# A nanobody against a response regulatory domain

A proline sits at the heart of this site on a response regulatory domain-containing protein, just ahead of a strand and close to a helix. The starting nanobody rests against it with CDR1, CDR2 and CDR3, its antigen-binding loops.

Target sequence: MTQASILLVEDEALIRMMLVQMVEELGHTVIAEAASVDDGRSVAQIEGYDLAILDINLDGMSVRPVAEAVRSRGLPFFFLSGYGSSGVPHGFEGTPVLAKPCTLDRLKDTIDAVLPNGKT

Starting nanobody: QVQLVETGGGLVQPGGSLRLSCTASGFDFRFSMMNWVRQAPGKGLEWLSRIYTNPDAAKYADSVKGRFTISRDNAKNTLYLQMNSLQPDDTAVYFCARGGYTGDPDPDEFDSWGQGTQVTVSS

A model of the two together, with the target as the first chain:
């Protein structure tokens, strides 16, 4: 229903490509991508995204600095958790988490669950 | 230190209403999924309702749909459960809990719990 601009941070290229396709099939747009914590911190500062999708583990590193950047801007986000992955970064307990692999319906429901109605 | 404190329980007559509150501290409530769960005497945990970070996004168990309403006030770090049309079967200890995966709710996945508040529905 609502079309959103999405920041996606995911280190695995095939997983990232599949997620972009799924997000776009839902009618949203991925306007920025990052595959590392450092790049994720930089793209989290860009203007124009409505929501961030953040993989918990970026090549063995915590996504926490990216999540801090998104939260400091007051923007919604949720985590992706892979098979066998640990819990969310310290300080972000309770944040919505979508398990991977996910169906298109599960991704849609999770986006709808965090994205506020109306434009910002 | 994460704390969740439930209040508002008590004794009500059948058909009555009650509003539970859960005050949160020690974490950023704005960005947390929150849940209500109950445990009736001698029974297991029953998940009742969840509210996401979008306050318009809520889920309910079939047993309470239409009678209970979950809500949140992020400015007060408070989660609410409005319970209407209460019946004796609603007698339980009610807990608020944080977290879980966004799919089907599973109380084993919740990472923080309050101590609970007793609700008794009796003539």
């Amino acid at each position: 229903m609502t079309q959103a601009s999405i920041l996606l941070v995911e280190d695995e290229a095939l997983i990232r490509m599949m997620l972009v396709q799924m997000v776009e099939e839902l009618g949203h747009t991925v306007i920025a991508e990052a595959a590392s914590v450092d790049d994720g911190r930089s793209v989290a500062q860009i203007e124009g995204y409505d929501l961030a999708i953040l993989d918990i583990n970026l090549d063995g590193m915590s996504v926490r600095p990216v999540a801090e950047a998104v939260r400091s801007r007051g923007l919604p986000f949720f985590f992706l958790s892979g098979y066998g992955s640990s819990g969310v970064p310290h300080g972000f307990e309770g944040t919505p988490v979508l398990a991977k692999p996910c169906t298109l319906d599960r991704l849609k429901d999770t986006i709808d669950a965090v994205l506020p109605n109306g434009k910002t | 230190q994460v704390q969740l404190v439930e209040t508002g329980g008590g004794l009500v007559q059948p058909g009555g209403s009650l509003r539970l509150s859960c005050t949160a501290s020690g974490f950023d409530f704005r960005f947390s999924m929150m849940n209500w769960v109950r445990q009736a005497p001698g029974k297991g945990l029953e998940w009742l309702s969840r509210i996401y970070t979008n306050p318009d996004a809520a889920k309910y168990a079939d047993s309470v749909k239409g009678r209970f309403t979950i809500s949140r006030d992020n400015a007060k770090n408070t989660l609410y459960l409005q319970m209407n049309s209460l019946q004796p079967d609603d007698t339980a200890v009610y807990f608020c809990a944080r977290g879980g995966y966004t799919g089907d709710p599973d109380p084993d996945e919740f990472d923080s719990w309050g101590q609970g508040t007793q609700v008794t529905v009796s003539s």

Every structure and effect described here is a computer prediction, and binding has not been measured. Numbering runs sequentially along each chain and follows no antibody scheme. Each step mutates the running best, and its mutations are kept only if the variant takes over that role.

## CDR1 and CDR3 beside the target's loop and helix

Q: In step 1, what does S32H in CDR1 do?

A: It is expected to reduce affinity. The binder's Ser32 lies against Gly94 in a target loop, whereas the histidine variant cannot be placed reliably. A ring may be too bulky so near the target's backbone.

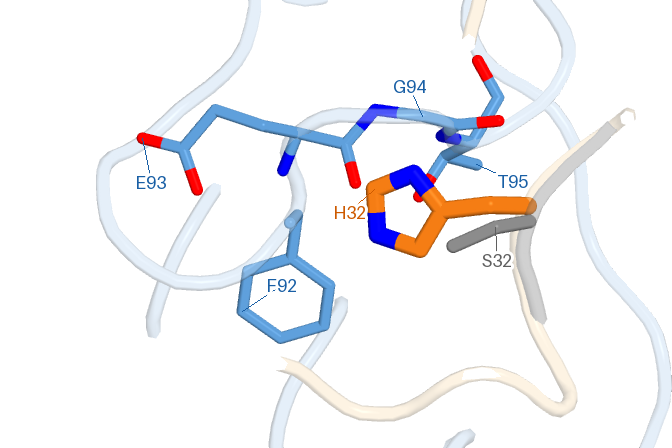
S32H overlaid on the earlier pose, with the old side chain gray, the new one orange, and target residues Phe92 to Thr95 blue. Dashes in these pictures mark polar contacts in a single prediction; a bond that most other predictions lack is treated as absent in the text.

Q: Step 2 makes D104G in CDR3. What follows?

A: Reduced affinity is expected. The binder's Asp104 only grazes Arg106 on the target helix, yet with glycine no dependable complex emerges. The acid may supply useful charge attraction, or glycine may make the loop too flexible.

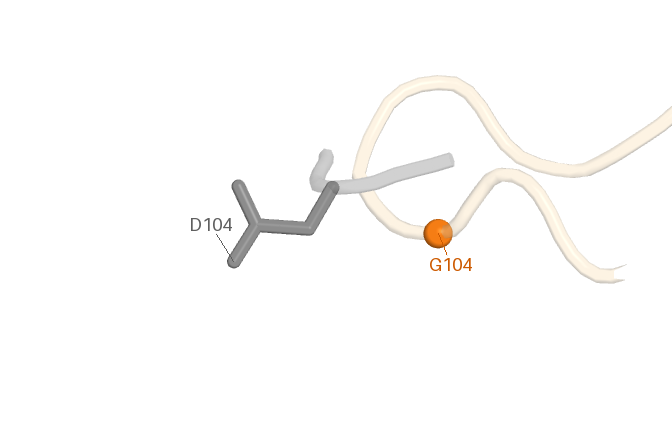
D104G, with no target residue near enough to be drawn.

Q: How does step 3, pairing S32K with G103E, fare?

A: The pair is expected to reduce affinity. Beforehand, the binder's Ser32 meets target Gly94 and its Gly103 brushes target Arg106; afterwards, the binding geometry is uncertain. Crowding at position 32 would fit step 1, but the glutamate could also contribute.

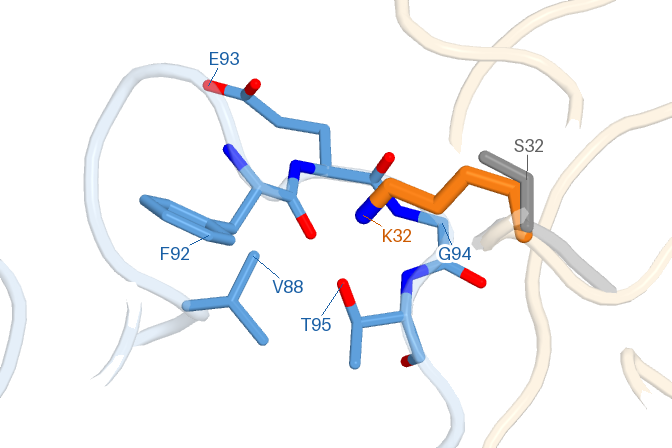
S32K overlaid on the earlier pose, near target Val88, Phe92, Glu93 and Gly94.

Q: Step 4 combines A57G in CDR2 with T102I in CDR3. What is the effect?

A: A large enhancement of affinity is expected, and this variant becomes the running best. The binder's Thr102 lay against target Pro96, Val97 and Thr110, with side-chain hydrogen bonds to Thr110 and the Val97 backbone. Ile102 gives up those bonds, keeps the packing and the backbone pairing with Val97, and also reaches target Leu98. A nonpolar side chain plausibly suits this largely hydrophobic patch.

Gly57 only skims target Asp112 and Ala113, where alanine sat against Ala113. Nearby contacts shift too, with the binder's Tyr52 gaining a hydrogen bond to the target's Phe77 backbone. Neither mutation can take sole credit.

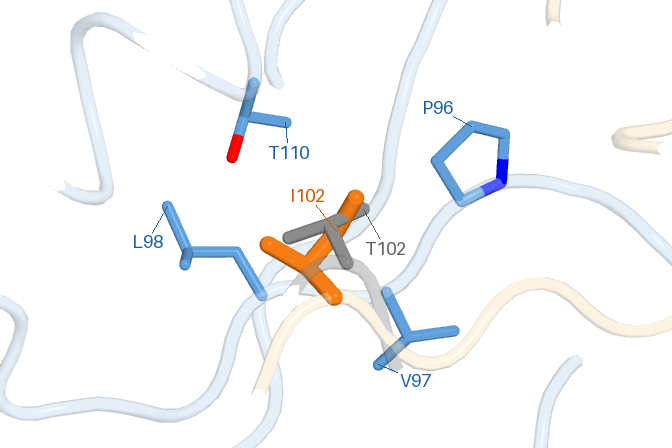
T102I among target Pro96, Val97, Leu98 and Thr110.

## CDR2 at the end of the helix

Q: What comes of M33S in CDR1 with N54L in CDR2, in step 5?

A: Affinity is expected to be greatly reduced. The binder's Met33 covers target Pro96 and pairs its backbone with Gly94. Its Asn54 hydrogen-bonds to the backbone of target Asp112 and Ala113, where the helix ends. The variant has no trustworthy pose, perhaps because serine covers less of the proline and leucine's side chain cannot hydrogen-bond.

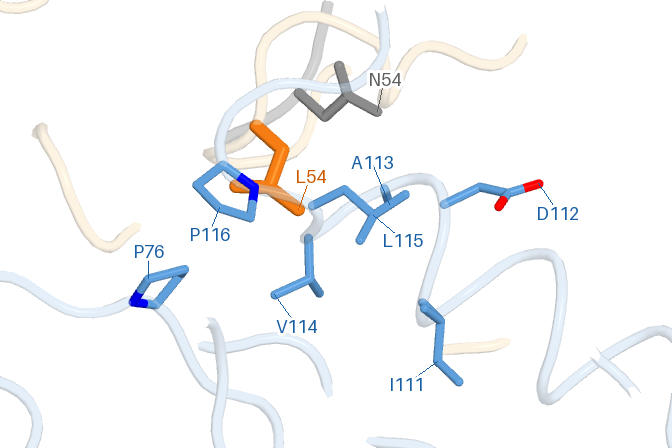
N54L overlaid on the earlier pose, beside target Pro76 and Ile111 to Pro116.

Q: And N54K with I102M, in step 6?

A: These are expected to reduce affinity sharply. The binder's Asn54 at the helix end and its Ile102 against the target strand both give way to long, flexible side chains, and the nanobody's placement becomes doubtful. Either replacement may fit less snugly.

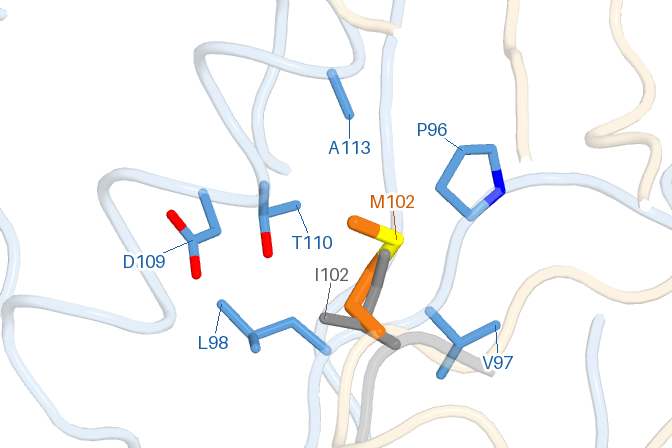
I102M with target Pro96, Val97, Leu98, Asp109, Thr110 and Ala113.

Q: Step 7 tries N54D with D111R in CDR3. What happens?

A: The expected result is much reduced affinity. The binder's Asp111 had only a glancing contact with target Glu93, and the variant's contacts cannot be read reliably. Aspartate resembles the binder's Asn54 in shape but lacks its hydrogen-bond donor, so it may be repelled by the target's backbone carbonyls. D111R's share is unknown.

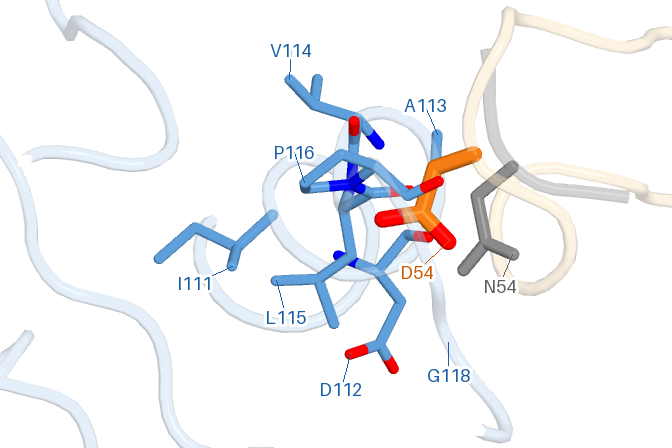
N54D overlaid on the earlier pose, near target Ile111 to Pro116.

Q: What does step 8, F31S with N54Y, bring?

A: It is expected to reduce affinity strongly, and it yields no settled pose. Serine removes the binder's Phe31 ring from target Arg71, Gly74, Leu75 and Pro76, while tyrosine replaces the compact amide at the helix end. Loss of the binder's Asn54 is common to steps 5 through 8, which suggests that it matters, although none changes it alone.

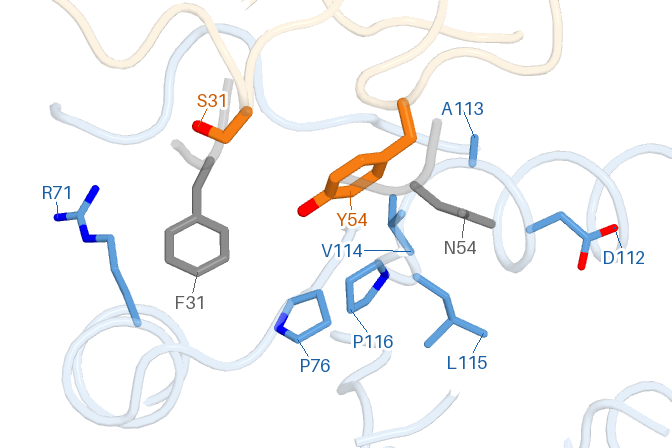
N54Y and F31S with target Arg71, Pro76 and Asp112 to Pro116.

Q: Step 9 puts Y52R and D56T into CDR2. How does it compare?

A: A steep reduction in affinity is expected, with the docking left uncertain. The binder's Tyr52 rests on target Pro96, Ala113 and Val114 and bonds to the Phe77 backbone, while its Asp56 has no lasting partner. Putting a charged arginine on that nonpolar surface is a plausible cause.

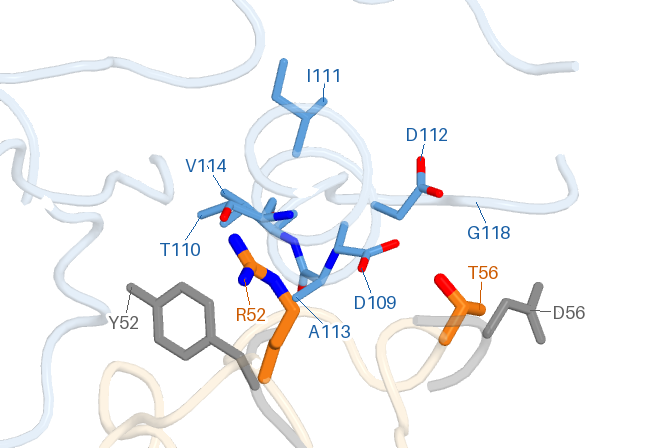
Y52R and D56T overlaid on the earlier pose, along target Asp109 to Val114.

## CDR2 and CDR3 across strand and helix

Q: In step 10, what is the effect of T53L with Y101W?

A: Together they are expected to enhance affinity, and both join the running best. Leu53 loses threonine's side-chain hydrogen bonds to the backbone of target Ala113 and Val114. It keeps the Pro76 contact and the backbone pairing with Ala113, and now leans on Val114.

In CDR3, Tyr101 scarcely reached target Val97, whereas Trp101 spreads over Ser85, Val97 and Ala99. Broader packing at either position may outweigh the lost hydrogen bonds, including that from the binder's Tyr52 to target Phe77.

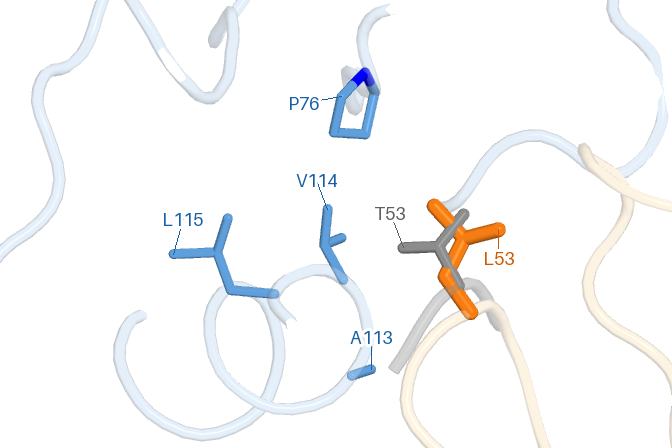
T53L beside target Pro76, Ala113, Val114 and Leu115.

Q: Step 11 introduces Y52W and I102W. What results?

A: Affinity is expected to be reduced substantially. Trp52 adds target Phe77 and Phe78 to its neighbours. Trp102 keeps its backbone bond to target Val97 but stops packing against it, extending to Arg106, Asp109, Thr110 and Ala113 on the helix. The salt bridge from binder Asp104 to target Arg106 disappears. The large rings may strain the fit despite touching more surface.

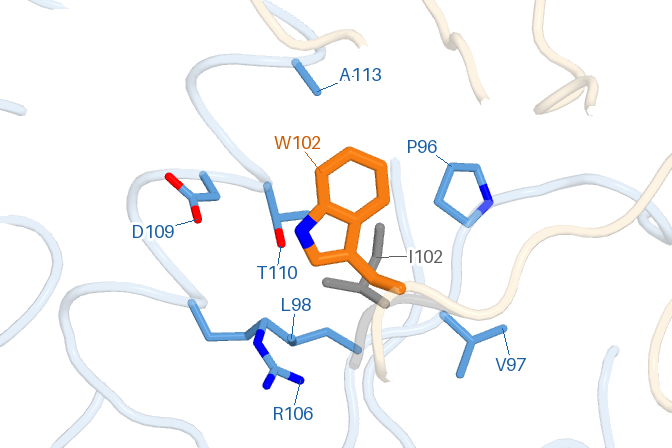
I102W between target Pro96 to Leu98 and helix residues Arg106, Asp109, Thr110 and Ala113.

Q: What about G103Q alone, in step 12?

A: Expected affinity is essentially unchanged, so the running best keeps its glycine. The binder's Gly103 hardly meets target Arg106, while glutamine lies against both Arg106 and Ala99. The added contact may only repay the cost of ordering a flexible side chain.

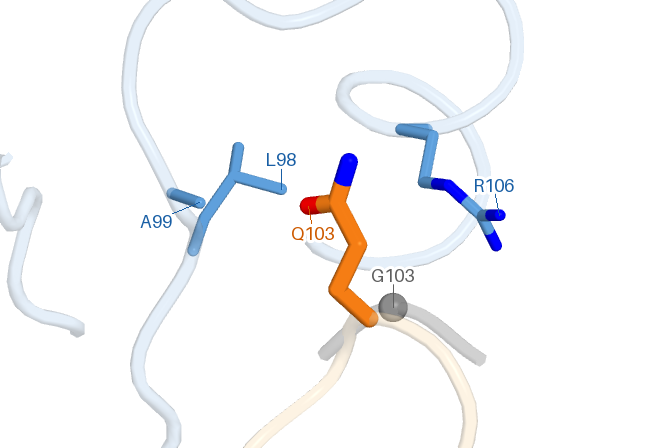
G103Q near target Leu98, Ala99 and Arg106.

Q: How do Y52M and L53F fare in step 13?

A: They are expected to reduce affinity. Met52 touches the same target residues as tyrosine, and Phe53 adds target Pro96. Among other shifts, the binder's Asn54 trades packing with target Leu115 and Pro116 for a hydrogen bond to Asn117, and its Lys59 stops packing against target Asp109. CDR2 may be seated less well, though these mixed changes give no clear explanation.

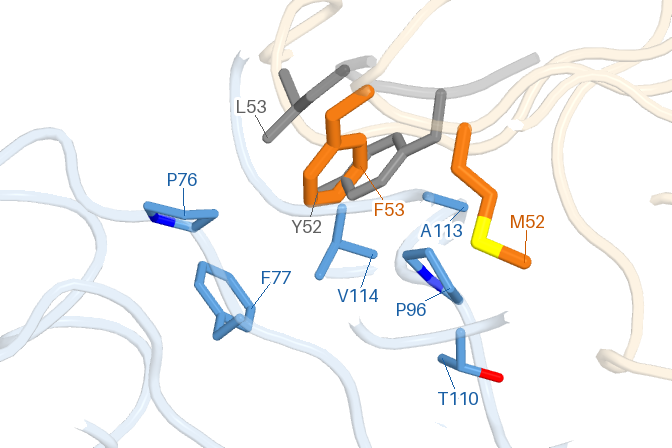
Y52M and L53F with target Pro76, Phe77, Pro96, Ala113 and Val114.

## CDR1 and the length of CDR3

Q: Step 14 adds a hydroxyl to CDR1 with F31Y. What does it do?

A: It is expected to enhance affinity and is carried into the running best. Local contacts do not explain why: Phe31 lay against target Pro76, while Tyr31 merely brushes Gly94 and Thr95. Farther away, the binder's Ile102 gains a backbone hydrogen bond with target Ala99 and loses its packing against Val97, and Leu53 leaves target Pro76. The nanobody may have shifted toward better strand pairing.

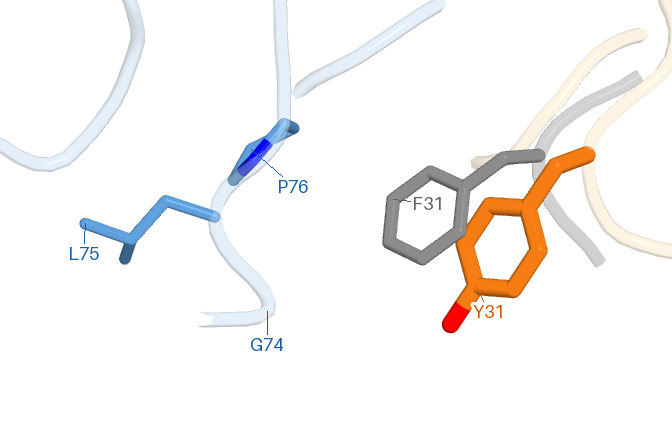
F31Y with target Gly74, Leu75 and Pro76.

Q: What happens in step 15, with I102W and E109K in CDR3?

A: Greatly reduced affinity is expected. Trp102 hydrogen-bonds to target Thr110 and reaches Asp109 and Ala113, but lacks isoleucine's backbone bond to Ala99. The binder's Trp101 loses target Gly84, and its Lys109 lacks even glutamate's faint contact with target Ser85. Taken with step 11, this suggests that tryptophan is too large for position 102.

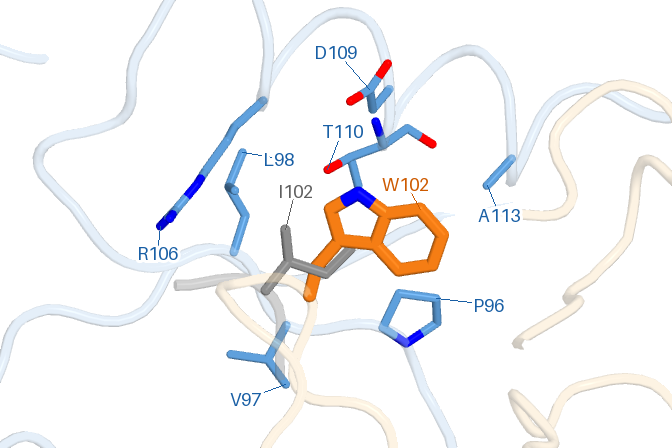
I102W surrounded by target Val97, Leu98, Arg106, Asp109, Thr110 and Ala113.

Q: Step 16 replaces two CDR3 acids through D106R and D111L. What follows?

A: This is expected to reduce affinity by a wide margin. Both aspartates touch the target only lightly, Asp106 at target Gly84 and Ser85, and Asp111 at Glu93 and Gly94. The new arginine finds no stable partner, leucine settles against Glu93, and the backbone bond from binder Ile102 to target Ala99 is lost. The acids may help to hold CDR3 in shape.

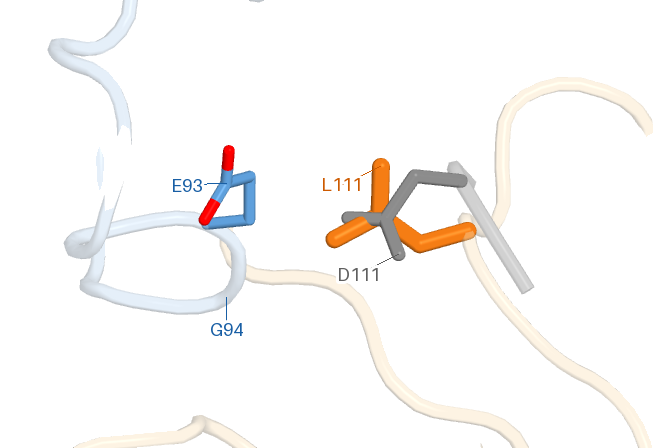
D111L beside target Glu93 and Gly94.

Q: How does I102V with G103D turn out in step 17?

A: A reduction in affinity is expected. Val102 touches target Pro96, Val97 and Thr110 but loses isoleucine's contacts with Leu98 and Arg106 and its backbone bond to Ala99. Asp103 meets target Arg106 more fully than glycine did, without forming a salt bridge. Valine may be too short, though its effect is not isolated.

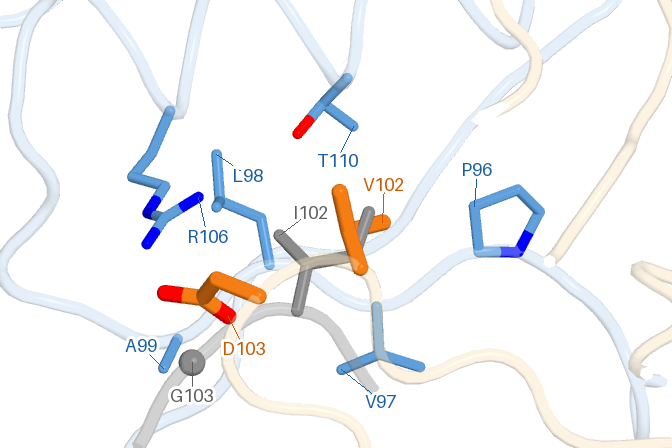
I102V and G103D with target Pro96 to Ala99, Arg106 and Thr110.

Q: Step 18 makes G100S and W101M. What is the outcome?

A: The two are expected to reduce affinity. Ser100 keeps glycine's backbone bond with target Val97 and adds hydrogen bonds to the Gly94 and Thr95 backbone. Met101, however, touches only Val97, where tryptophan also covered target Gly84, Ser85 and Ala99. The binder's Ile102 lets go of target Leu98 and Ala99 as well. The new bonds apparently do not offset these losses.

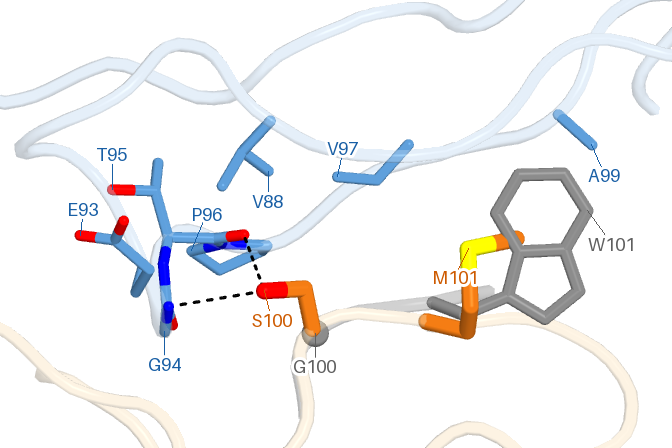
G100S and W101M near target Val88, Glu93 to Val97, and Ala99.

## The whole interface

The best design overall comes from step 14 and carries F31Y, T53L, A57G, Y101W and T102I. Together these are expected to enhance affinity greatly over the start, and the interface is predicted with confidence.

Final nanobody: QVQLVETGGGLVQPGGSLRLSCTASGFDFRYSMMNWVRQAPGKGLEWLSRIYLNPDGAKYADSVKGRFTISRDNAKNTLYLQMNSLQPDDTAVYFCARGGWIGDPDPDEFDSWGQGTQVTVSS

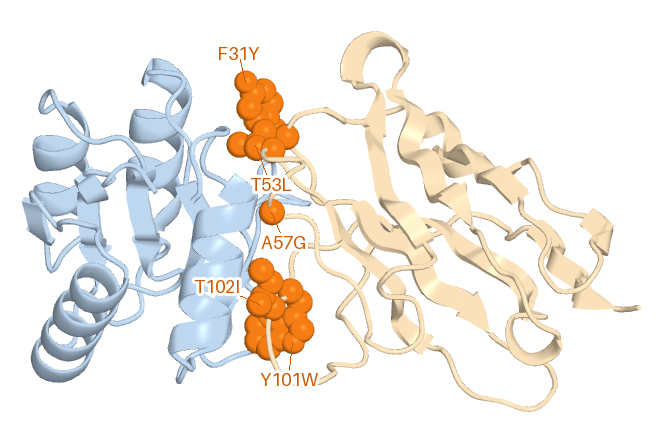
The final complex, with the target pale blue, the binder pale orange and side chains that differ from the start as orange spheres.

The predictions favor a CDR3 whose backbone pairs with the target strand at Val97 and Ala99, through binder Gly100 and Ile102. They lean toward a broad aromatic ring at binder position 101, a medium-sized branched hydrophobic side chain at 102, and an acid at 104 facing target Arg106.

In CDR2, they favor Tyr52 and Leu53 on the nonpolar surface around target Ala113 and Val114, with Asn54 hydrogen-bonding to the helix end and Lys59 pairing with target Asp109. In CDR1, the favored design has a small Ser32, Met33 over target Pro96, and Tyr31, the only retained mutation tested alone.

They argue against bulk at binder position 32, replacing Tyr52 or Asn54, tryptophan at 102, and stripping CDR3 of its acids. Most of these warnings rest on paired mutations, so the blame on any one residue remains an inference.